# Substitutions in a minibinder directed at a cupin domain protein

The target is a Cupin 2 conserved barrel domain-containing protein from Streptomycetaceae.

Target sequence: MPKVSKQSATNVQEFGPVTDRREEMNGYTVEFVSFGADADLDGPLQSLPDGKCQCPHWGYVIAGRMRFVFADHEEVYEAGDAFYQPPGHRPYVDGGTELLQFSPTDALARTEQAIIDWMGRQQDGTP

Starting minibinder sequence: MTEEEKYALRQAYMHAFFYYAFYGEVTEEEIEEIVKYMSKKFPDVDTEELRKALRKAAKKLNQ

Predicted complex (target, then binder):
Amino acid sequence: MPKVSKQSATNVQEFGPVTDRREEMNGYTVEFVSFGADADLDGPLQSLPDGKCQCPHWGYVIAGRMRFVFADHEEVYEAGDAFYQPPGHRPYVDGGTELLQFSPTDALARTEQAIIDWMGRQQDGTP
Amino acid sequence: MTEEEKYALRQAYMHAFFYYAFYGEVTEEEIEEIVKYMSKKFPDVDTEELRKALRKAAKKLNQ
């Protein structure tokens, strides 16, 4: 299939107020993401060993607004903006935002696995 | 454990991660919401294994 839409994407997951509709296309994962509530990913990402998301994303804001916090500044992206999120970003997304993004499938899978491994690790002093 | 069960458990961890991102915690009520959703999507997966994974993730996240 040389194209995908919200309606045609085969892998749909609902993470509470977020719906992720994704498809793999020629080495990239394409995602349509709808945010039903404000999302602050800074806190949970800081708990990871590197404190950062390591997967790059290229995308387009279909509707709404989001901010990316970098070490020395913020970037705001609104409907109509195309964007690049390099590794090491901290995203804040307004509820009502809809975005399209592209990520290398292998990098996305590795990032997700690192998050999973961190949550599944035994902690010192924890029974 | 089947490959479907492994995939479902991995997805359960990611659900817990995003619930924490949205709500600031992962409670037992939210764990049951995730189990309900995932049981529809993966009807052959043992719901007690899902709860076990989600509680492990919540303990790590809520610290």
């Amino acid at each position: 299939m040389p194209k995908v839409s919200k309606q045609s994407a085969t892998n749909v997951q609902e993470f509470g107020p977020v719906t992720d509709r994704r498809e793999e296309m020629n080495g990239y994962t394409v995602e349509f993401v709808s945010f039903g509530a404000d999302a602050d990913l800074d806190g949970p990402l800081q708990s990871l060993p590197d404190g950062k998301c390591q997967c790059p994303h290229w995308g387009y804001v279909i509707a709404g607004r989001m901010r990316f916090v970098f070490a020395d500044h913020e970037e705001v992206y609104e409907a109509g903006d195309a964007f690049y999120q390099p590794p090491g970003h901290r995203p804040y997304v307004d509820g009502g935002t809809e975005l399209l993004q592209f990520s290398p499938t292998d990098a996305l899978a590795r990032t997700e696995q690192a998050i999973i491994d961190w949550m599944g690790r035994q902690q010192d002093g924890t029974p | 454990m089947t490959e479907e069960e492994k995939y479902a458990l991995r997805q359960a961890y990611m659900h817990a991660f995003f619930y924490y991102a949205f709500y600031g915690e992962v409670t037992e009520e939210e764990i049951e919401e995730i189990v309900k959703y995932m049981s529809k999507k993966f009807p052959d997966v043992d719901t007690e294994e899902l709860r076990k994974a989600l509680r492990k993730a919540a303990k790590k996240l809520n610290q």

All structures and changes in binding described here are computational predictions, and none has been confirmed by measurement.

(1) The starting design serves as the initial reference. The first mutant carries H15D in binder helix 1, where the histidine hydrogen-bonds to target Q13 and rests against target F15. Predicted affinity stands about level with that of the reference, so H15 is retained. The aspartate still touches F15 but loses the bond to Q13, which suggests that this bond is dispensable.

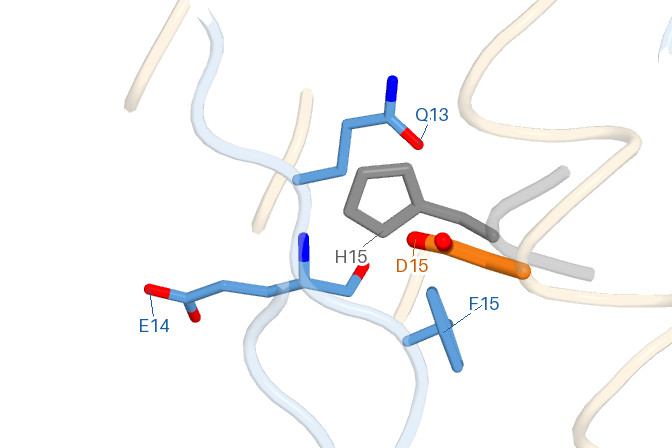
Binder substitution H15D beside target Q13, E14 and F15, with the old side chain in gray, the new one in orange and target residues in blue. Each close-up shows one of several predicted models, with close polar atoms joined by dashes; the discussion ignores those that don't recur across predictions.

(2) Y13H and F17W alter two aromatic residues of helix 1. Y13 lies against target I116, M119 and G120, and F17 against target P44, L45, I115 and M119. The pair is predicted to be largely inconsequential and is set aside. H13 loses G120, while W17 additionally reaches target L48 and W118. Either both sites tolerate other rings, or the two effects offset each other.

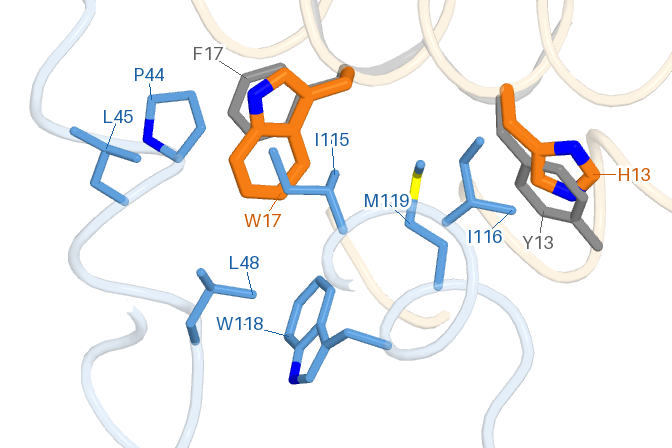
F17W and Y13H with target P44, L45, L48, I115, I116, W118 and M119.

(3) A16L enlarges a helix 1 residue with no persistent target contact, and K56R replaces a helix 3 lysine that touches target G120. With these substitutions the modelled interaction is reinforced, and the mutant becomes the reference. L16 meets target M119, R56 only grazes target Q122, and binder K60 gains hydrogen bonds to the backbone of target W118 and R121. Added nonpolar packing and a better-seated helix 3 may both contribute, but neither substitution can be credited alone.

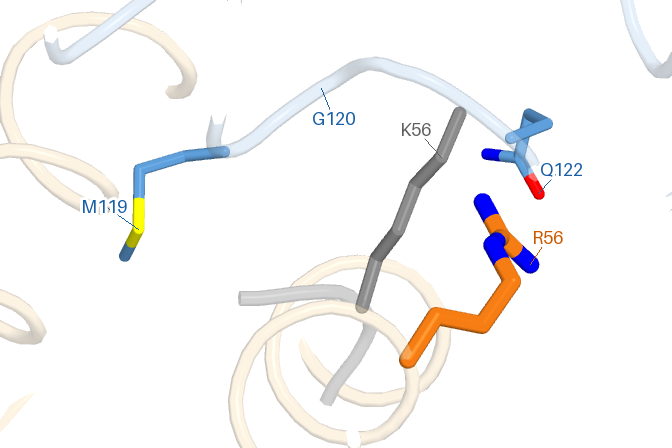
K56R near target M119, G120 and Q122.

(4) R10Y, Y13M, A21L and F22Y are combined along helix 1. R10 hydrogen-bonds to target Q113, Y13 covers target I116, M119 and G120, A21 touches target P44, and F22 sits among target F15, P17, V18 and A39. The predicted consequence for complex formation is a large loss, and the reference is kept. The binder can no longer be placed reliably on the target, so contacts cannot identify the cause. Loss of the arginine's bond and crowding at position 21 are possibilities.

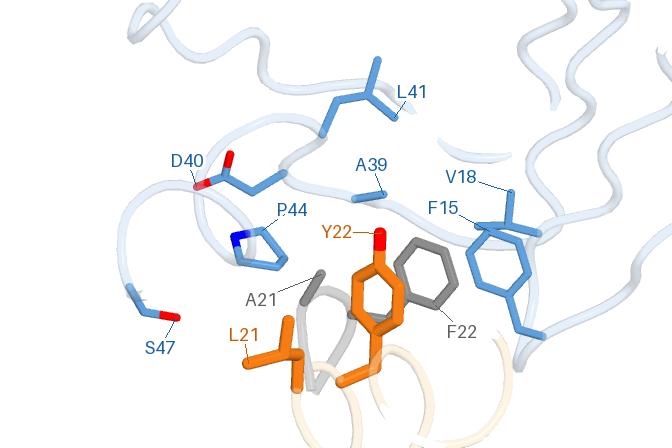
F22Y and A21L with target F15, V18, A39, D40, L41 and P44.

(5) Y20S removes a helix 1 ring that leans on target P44. Predicted affinity rises above that of the reference, and the substitution is carried forward. Serine still touches P44, while binder A21 forms a backbone-to-backbone hydrogen bond with target D40. Binder Q11 takes over from H15 in bonding to target Q13, and F17 takes over from L16 against target M119. A smaller side chain probably lets this end of the helix settle closer to the target loop.

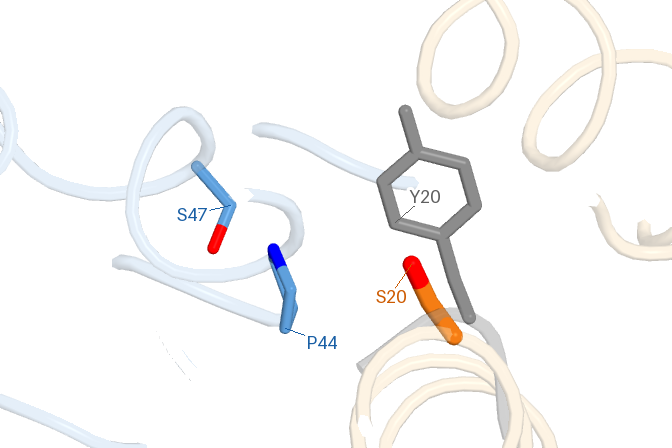
Y20S beside target P44 and S47.

(6) The next mutant combines R10F, L16I, F17E and Y19E in helix 1. R10 bonds to target Q113, L16 grazes target M119, F17 lies among target P44, L45, I115 and M119, and Y19 covers target F15 and G16. The computed verdict is strongly detrimental, and none is adopted. No dependable bound arrangement emerges. Placing a carboxylate in the nonpolar site of F17 is a plausible cause, although the other substitutions may share responsibility.

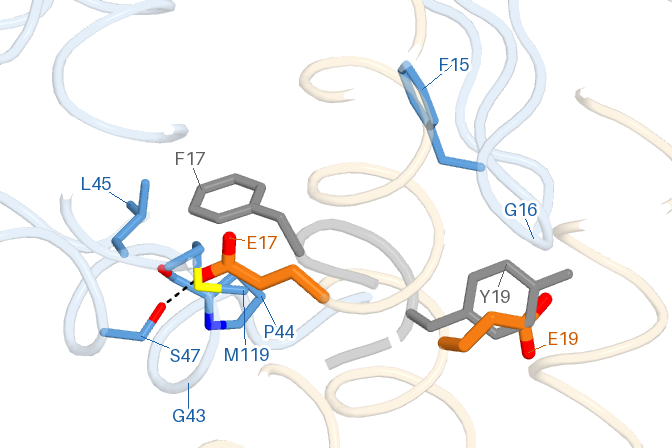
F17E and Y19E with target F15, G16, P44, L45 and M119.

(7) S20A deletes the hydroxyl of the binder serine that touches target P44. The predicted interaction is essentially undisturbed, and S20 stays. Alanine maintains the same contact, so the earlier benefit of serine over tyrosine probably reflects its small size and owes little to its hydroxyl.

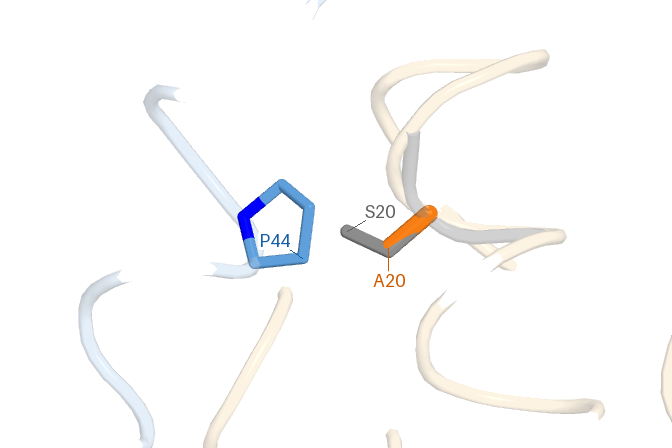
S20A beside target P44.

(8) H15D is now paired with Y19W. In the reference, H15 bonds to the backbone of target E14 and touches target F15, while Y19 lies over target F15 and G16. The expected effect on complex formation is a loss, and the pair is not adopted. D15 bonds to the backbone of G16, and W19 shifts onto target G16 and P17. Binder S20, Y37 and L61 lose their packing against target P44, E14 and Q46, respectively, suggesting that the local adjustment has costs elsewhere.

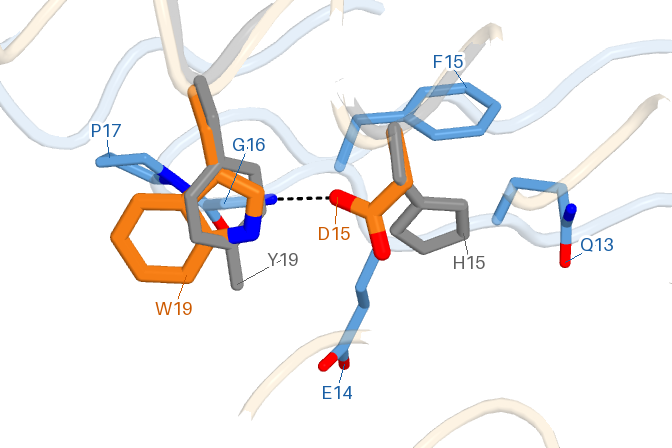
H15D and Y19W along target residues Q13 to P17.

(9) Y19I puts a branched aliphatic side chain in place of the binder ring covering target F15 and G16. Computed affinity remains close to that of the reference, which is retained. I19 only brushes target G16 and P17, and binder H15 moves its hydrogen bond from the backbone of target E14 to that of G16. An aromatic ring at position 19 thus appears unnecessary in this setting.

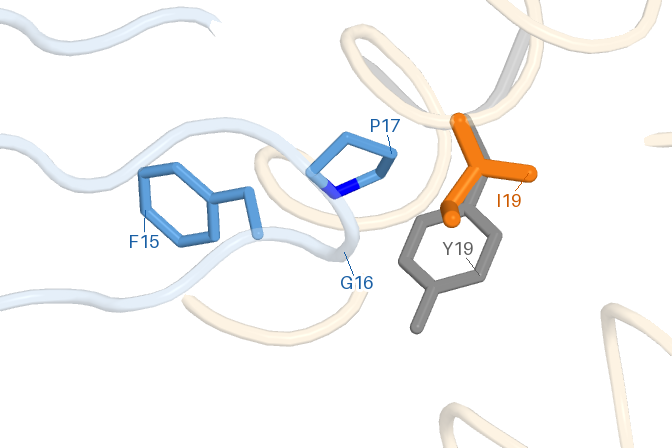
Y19I with target F15, G16 and P17.

(10) F18L and L61Y affect different helices. F18 in helix 1 rests on target F15, whereas L61 in helix 3 contacts target Q46, W118 and M119 and bonds to Q46 through its own backbone. The prediction judges the pair highly detrimental, and it is discarded. L18 still touches F15, but Y61 lies against target G43, P44 and W118, leaving Q46 and M119. Either a poor fit of the larger tyrosine or lost aromatic packing at position 18 could account for this.

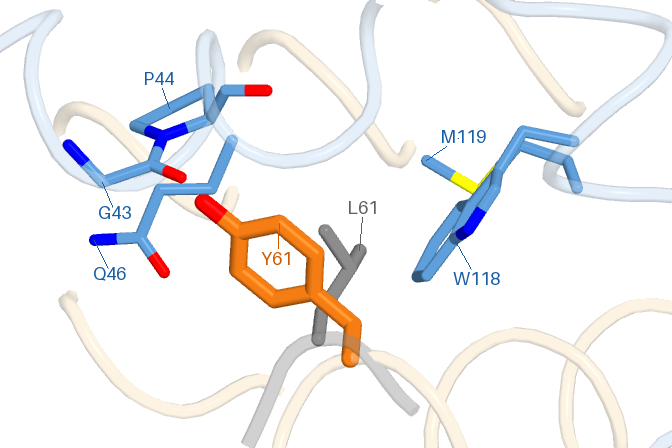
L61Y with target G43, P44, Q46, W118 and M119.

(11) H15E, F22T, Y37R and K59R span all three helices. H15 and the helix 2 residue Y37 both bond to the backbone of target E14, F22 contacts target P17, V18, F35 and A37 to A39, and K59 has no lasting target contact. Together they leave the modelled interaction about as it was, and the reference is unchanged. E15 touches target F15, T22 keeps target P17, A37 and A39, and neither arginine engages the target steadily. The broad contact of F22 seems replaceable, though new contacts from binder Q11 to target E14 and F15 may compensate.

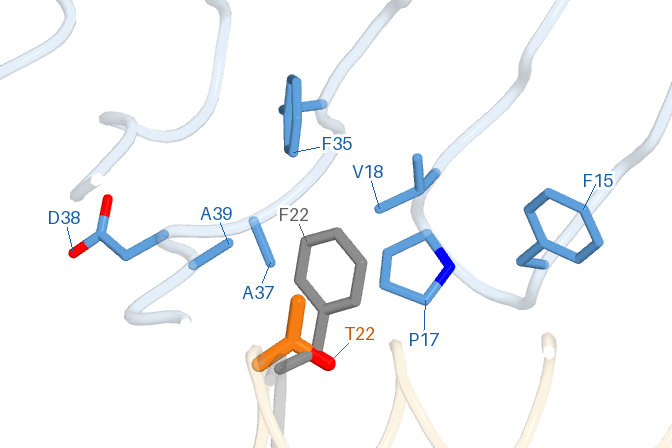
F22T among target P17, V18, F35, A37, D38 and A39.

(12) This mutant carries M14F, Y37I, K60Y and L61Y. M14 in helix 1 contacts target E112, I115 and I116, Y37 bonds to the target backbone at E14, K60 does so at W118 and R121, and L61 lies against target Q46, W118 and M119. A large loss in complex formation is predicted, so the reference stands. F14 adds target F15, but I37 disengages, Y60 lacks the lysine's bonds, and Y61 leaves Q46 and W118. The lost hydrogen bonds offer a likely explanation. L61Y, shared with mutant 10, is suspect but has not been isolated.

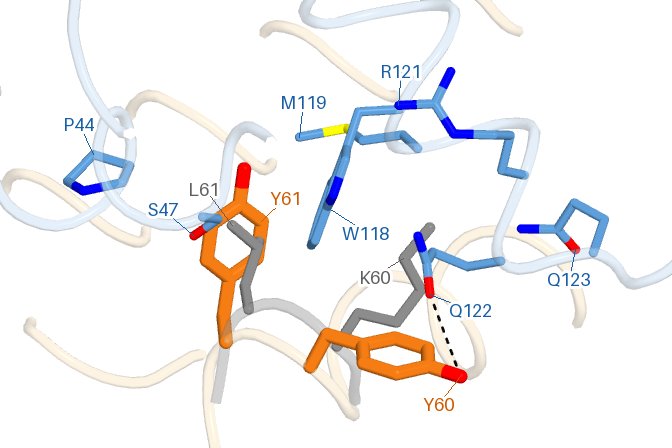
L61Y and K60Y with target P44, S47, W118, M119, R121 and Q122.

(13) L16N places a polar amide at a helix 1 position that only skims target M119. Predicted affinity falls far below that of the reference, and leucine is kept. N16 does touch M119, yet binder Y13 loses target I116, F17 loses M119, and L61 loses its bond to target Q46. Asparagine suits helices less well than leucine or the original alanine, so it may disturb the structure that positions these other residues.

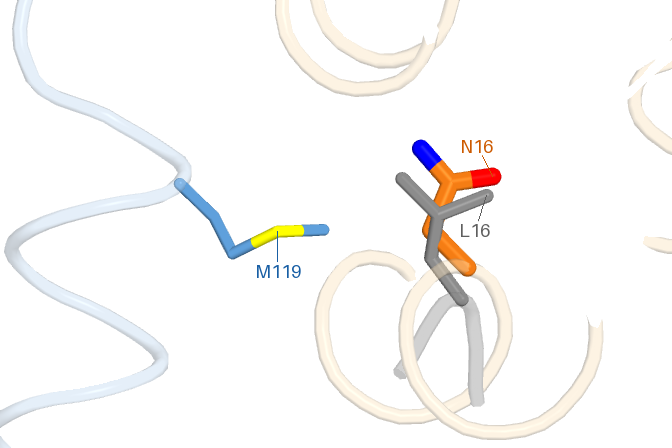
L16N beside target M119.

(14) H15D and Y19W return together with F22A and Y37R. H15, Y19 and Y37 line the target segment from E14 to G16, and F22 reaches target P17, V18, F35 and A37 to A39. The computed verdict is beneficial, making this mutant the reference. D15 bonds to the backbone of G16, W19 covers G16 and P17, and A22 touches only P17. R37 forms a salt bridge with E14 and bonds to the backbone of E14 and G16. Comparison with mutant 8 shows that adding F22A and Y37R jointly reverses the outcome. Since R37 finds no steady partner in mutant 11, its engagement probably depends on the surrounding substitutions.

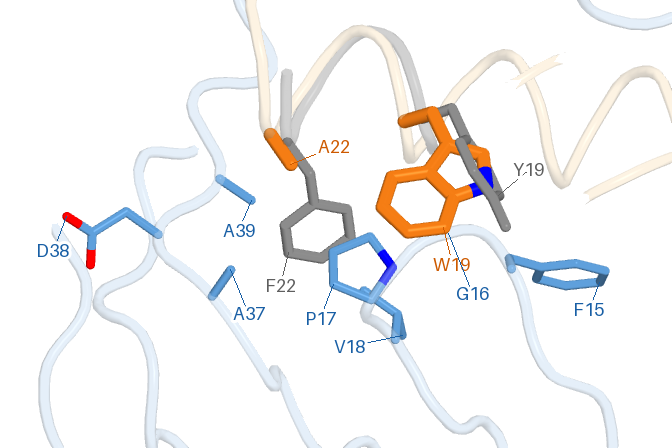
F22A and Y19W with target F15 to V18 and A37 to A39.

(15) L16Y, W19Y, S20Y and K59Y each introduce tyrosine. L16 grazes target M119, W19 covers target G16 and P17, S20 touches target P44, and K59 has no stable target partner. The predicted interaction is severely undermined, and the mutant is dropped. Y16 meets M119, Y20 adds target W118, Y19 loses P17, and Y59 stays unengaged. Binder F17 also loses target L41 and M119, and R37 its bond to the backbone of target E14. Renewed bulk at position 20 may contribute, consistent with mutant 5.

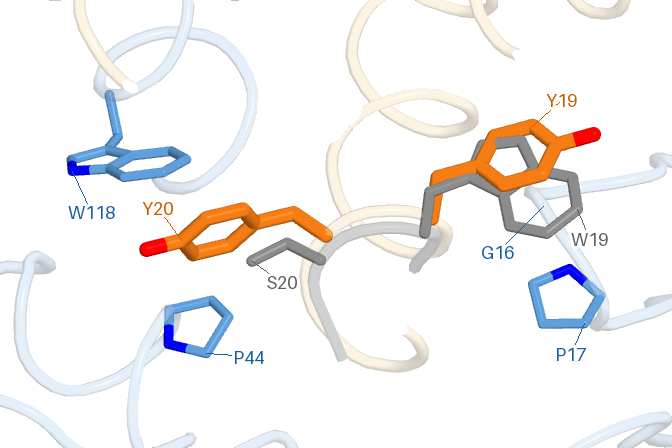
W19Y and S20Y with target G16, P17, P44 and W118.

(16) D15Q is combined with A57F, K60L and Q63N. D15 bonds to the backbone of target G16, A57 in helix 3 touches target M119, K60 bonds to the backbone of target W118 and R121, and the terminal Q63 brushes target Q123. The modelled consequence for complex formation is a large loss, and the reference is retained. The binder shifts, with F57 reaching target L48 and the L60 backbone bonding to target S47. The former bonds of D15 and K60 disappear, and N63 has no lasting contact. Bulk at position 57 and removal of the lysine may together displace helix 3.

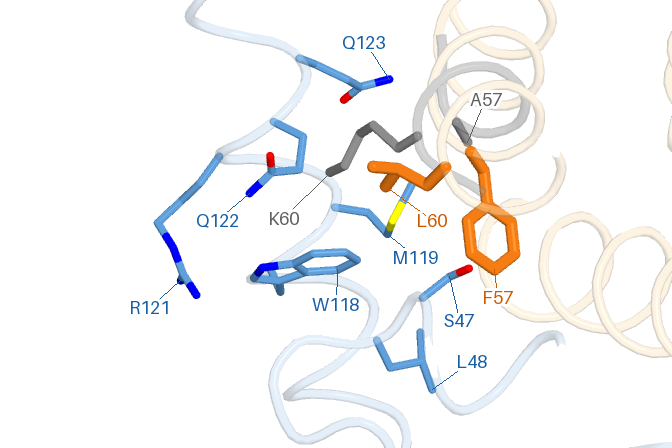
K60L and A57F with target S47, L48, W118, M119 and R121.

The best design overall is mutant 14, which carries H15D, A16L, Y19W, Y20S, F22A, Y37R and K56R relative to the start. It is predicted to bind far better than the starting design, and its interface is modelled with confidence.

Final sequence: MTEEEKYALRQAYMDLFFWSAAYGEVTEEEIEEIVKRMSKKFPDVDTEELRKALRRAAKKLNQ

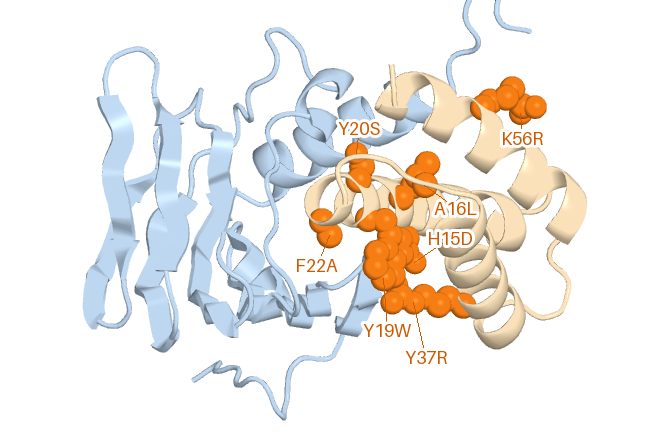
The whole final complex, with the target in pale blue, the binder in pale orange and side chains that differ from the start as orange spheres.

The predictions favor a binder whose helix 1 presents a nonpolar and aromatic face. Binder Y13, M14 and F17 together cover target I115, I116 and M119, F17 also reaches target L41, P44 and L45, and F18 meets target F15 and V18. Helix 3 extends this surface with a small A57 against target M119 and an aliphatic L61 against target P44, W118 and M119. Leucine suits binder position 16 despite little direct contact. Position 20 favors serine or alanine, probably so that the neighboring A21 can bond to the backbone of target D40.

Around this core, the favored design uses polar side chains: R10 and Q11 bond to target Q113 and Q13, and K60 to the target backbone at W118 and R121. Along target E14 to P17, binder D15, W19, A22 and R37 are favored as a set, whereas D15 and W19 without the other two lower predicted affinity.

The clearest things to avoid are asparagine at binder position 16 and tyrosine at position 20. The predictions also caution against a charge at position 17, large rings at 57 or 61 and replacement of K60, although that evidence comes only from mutants with several substitutions.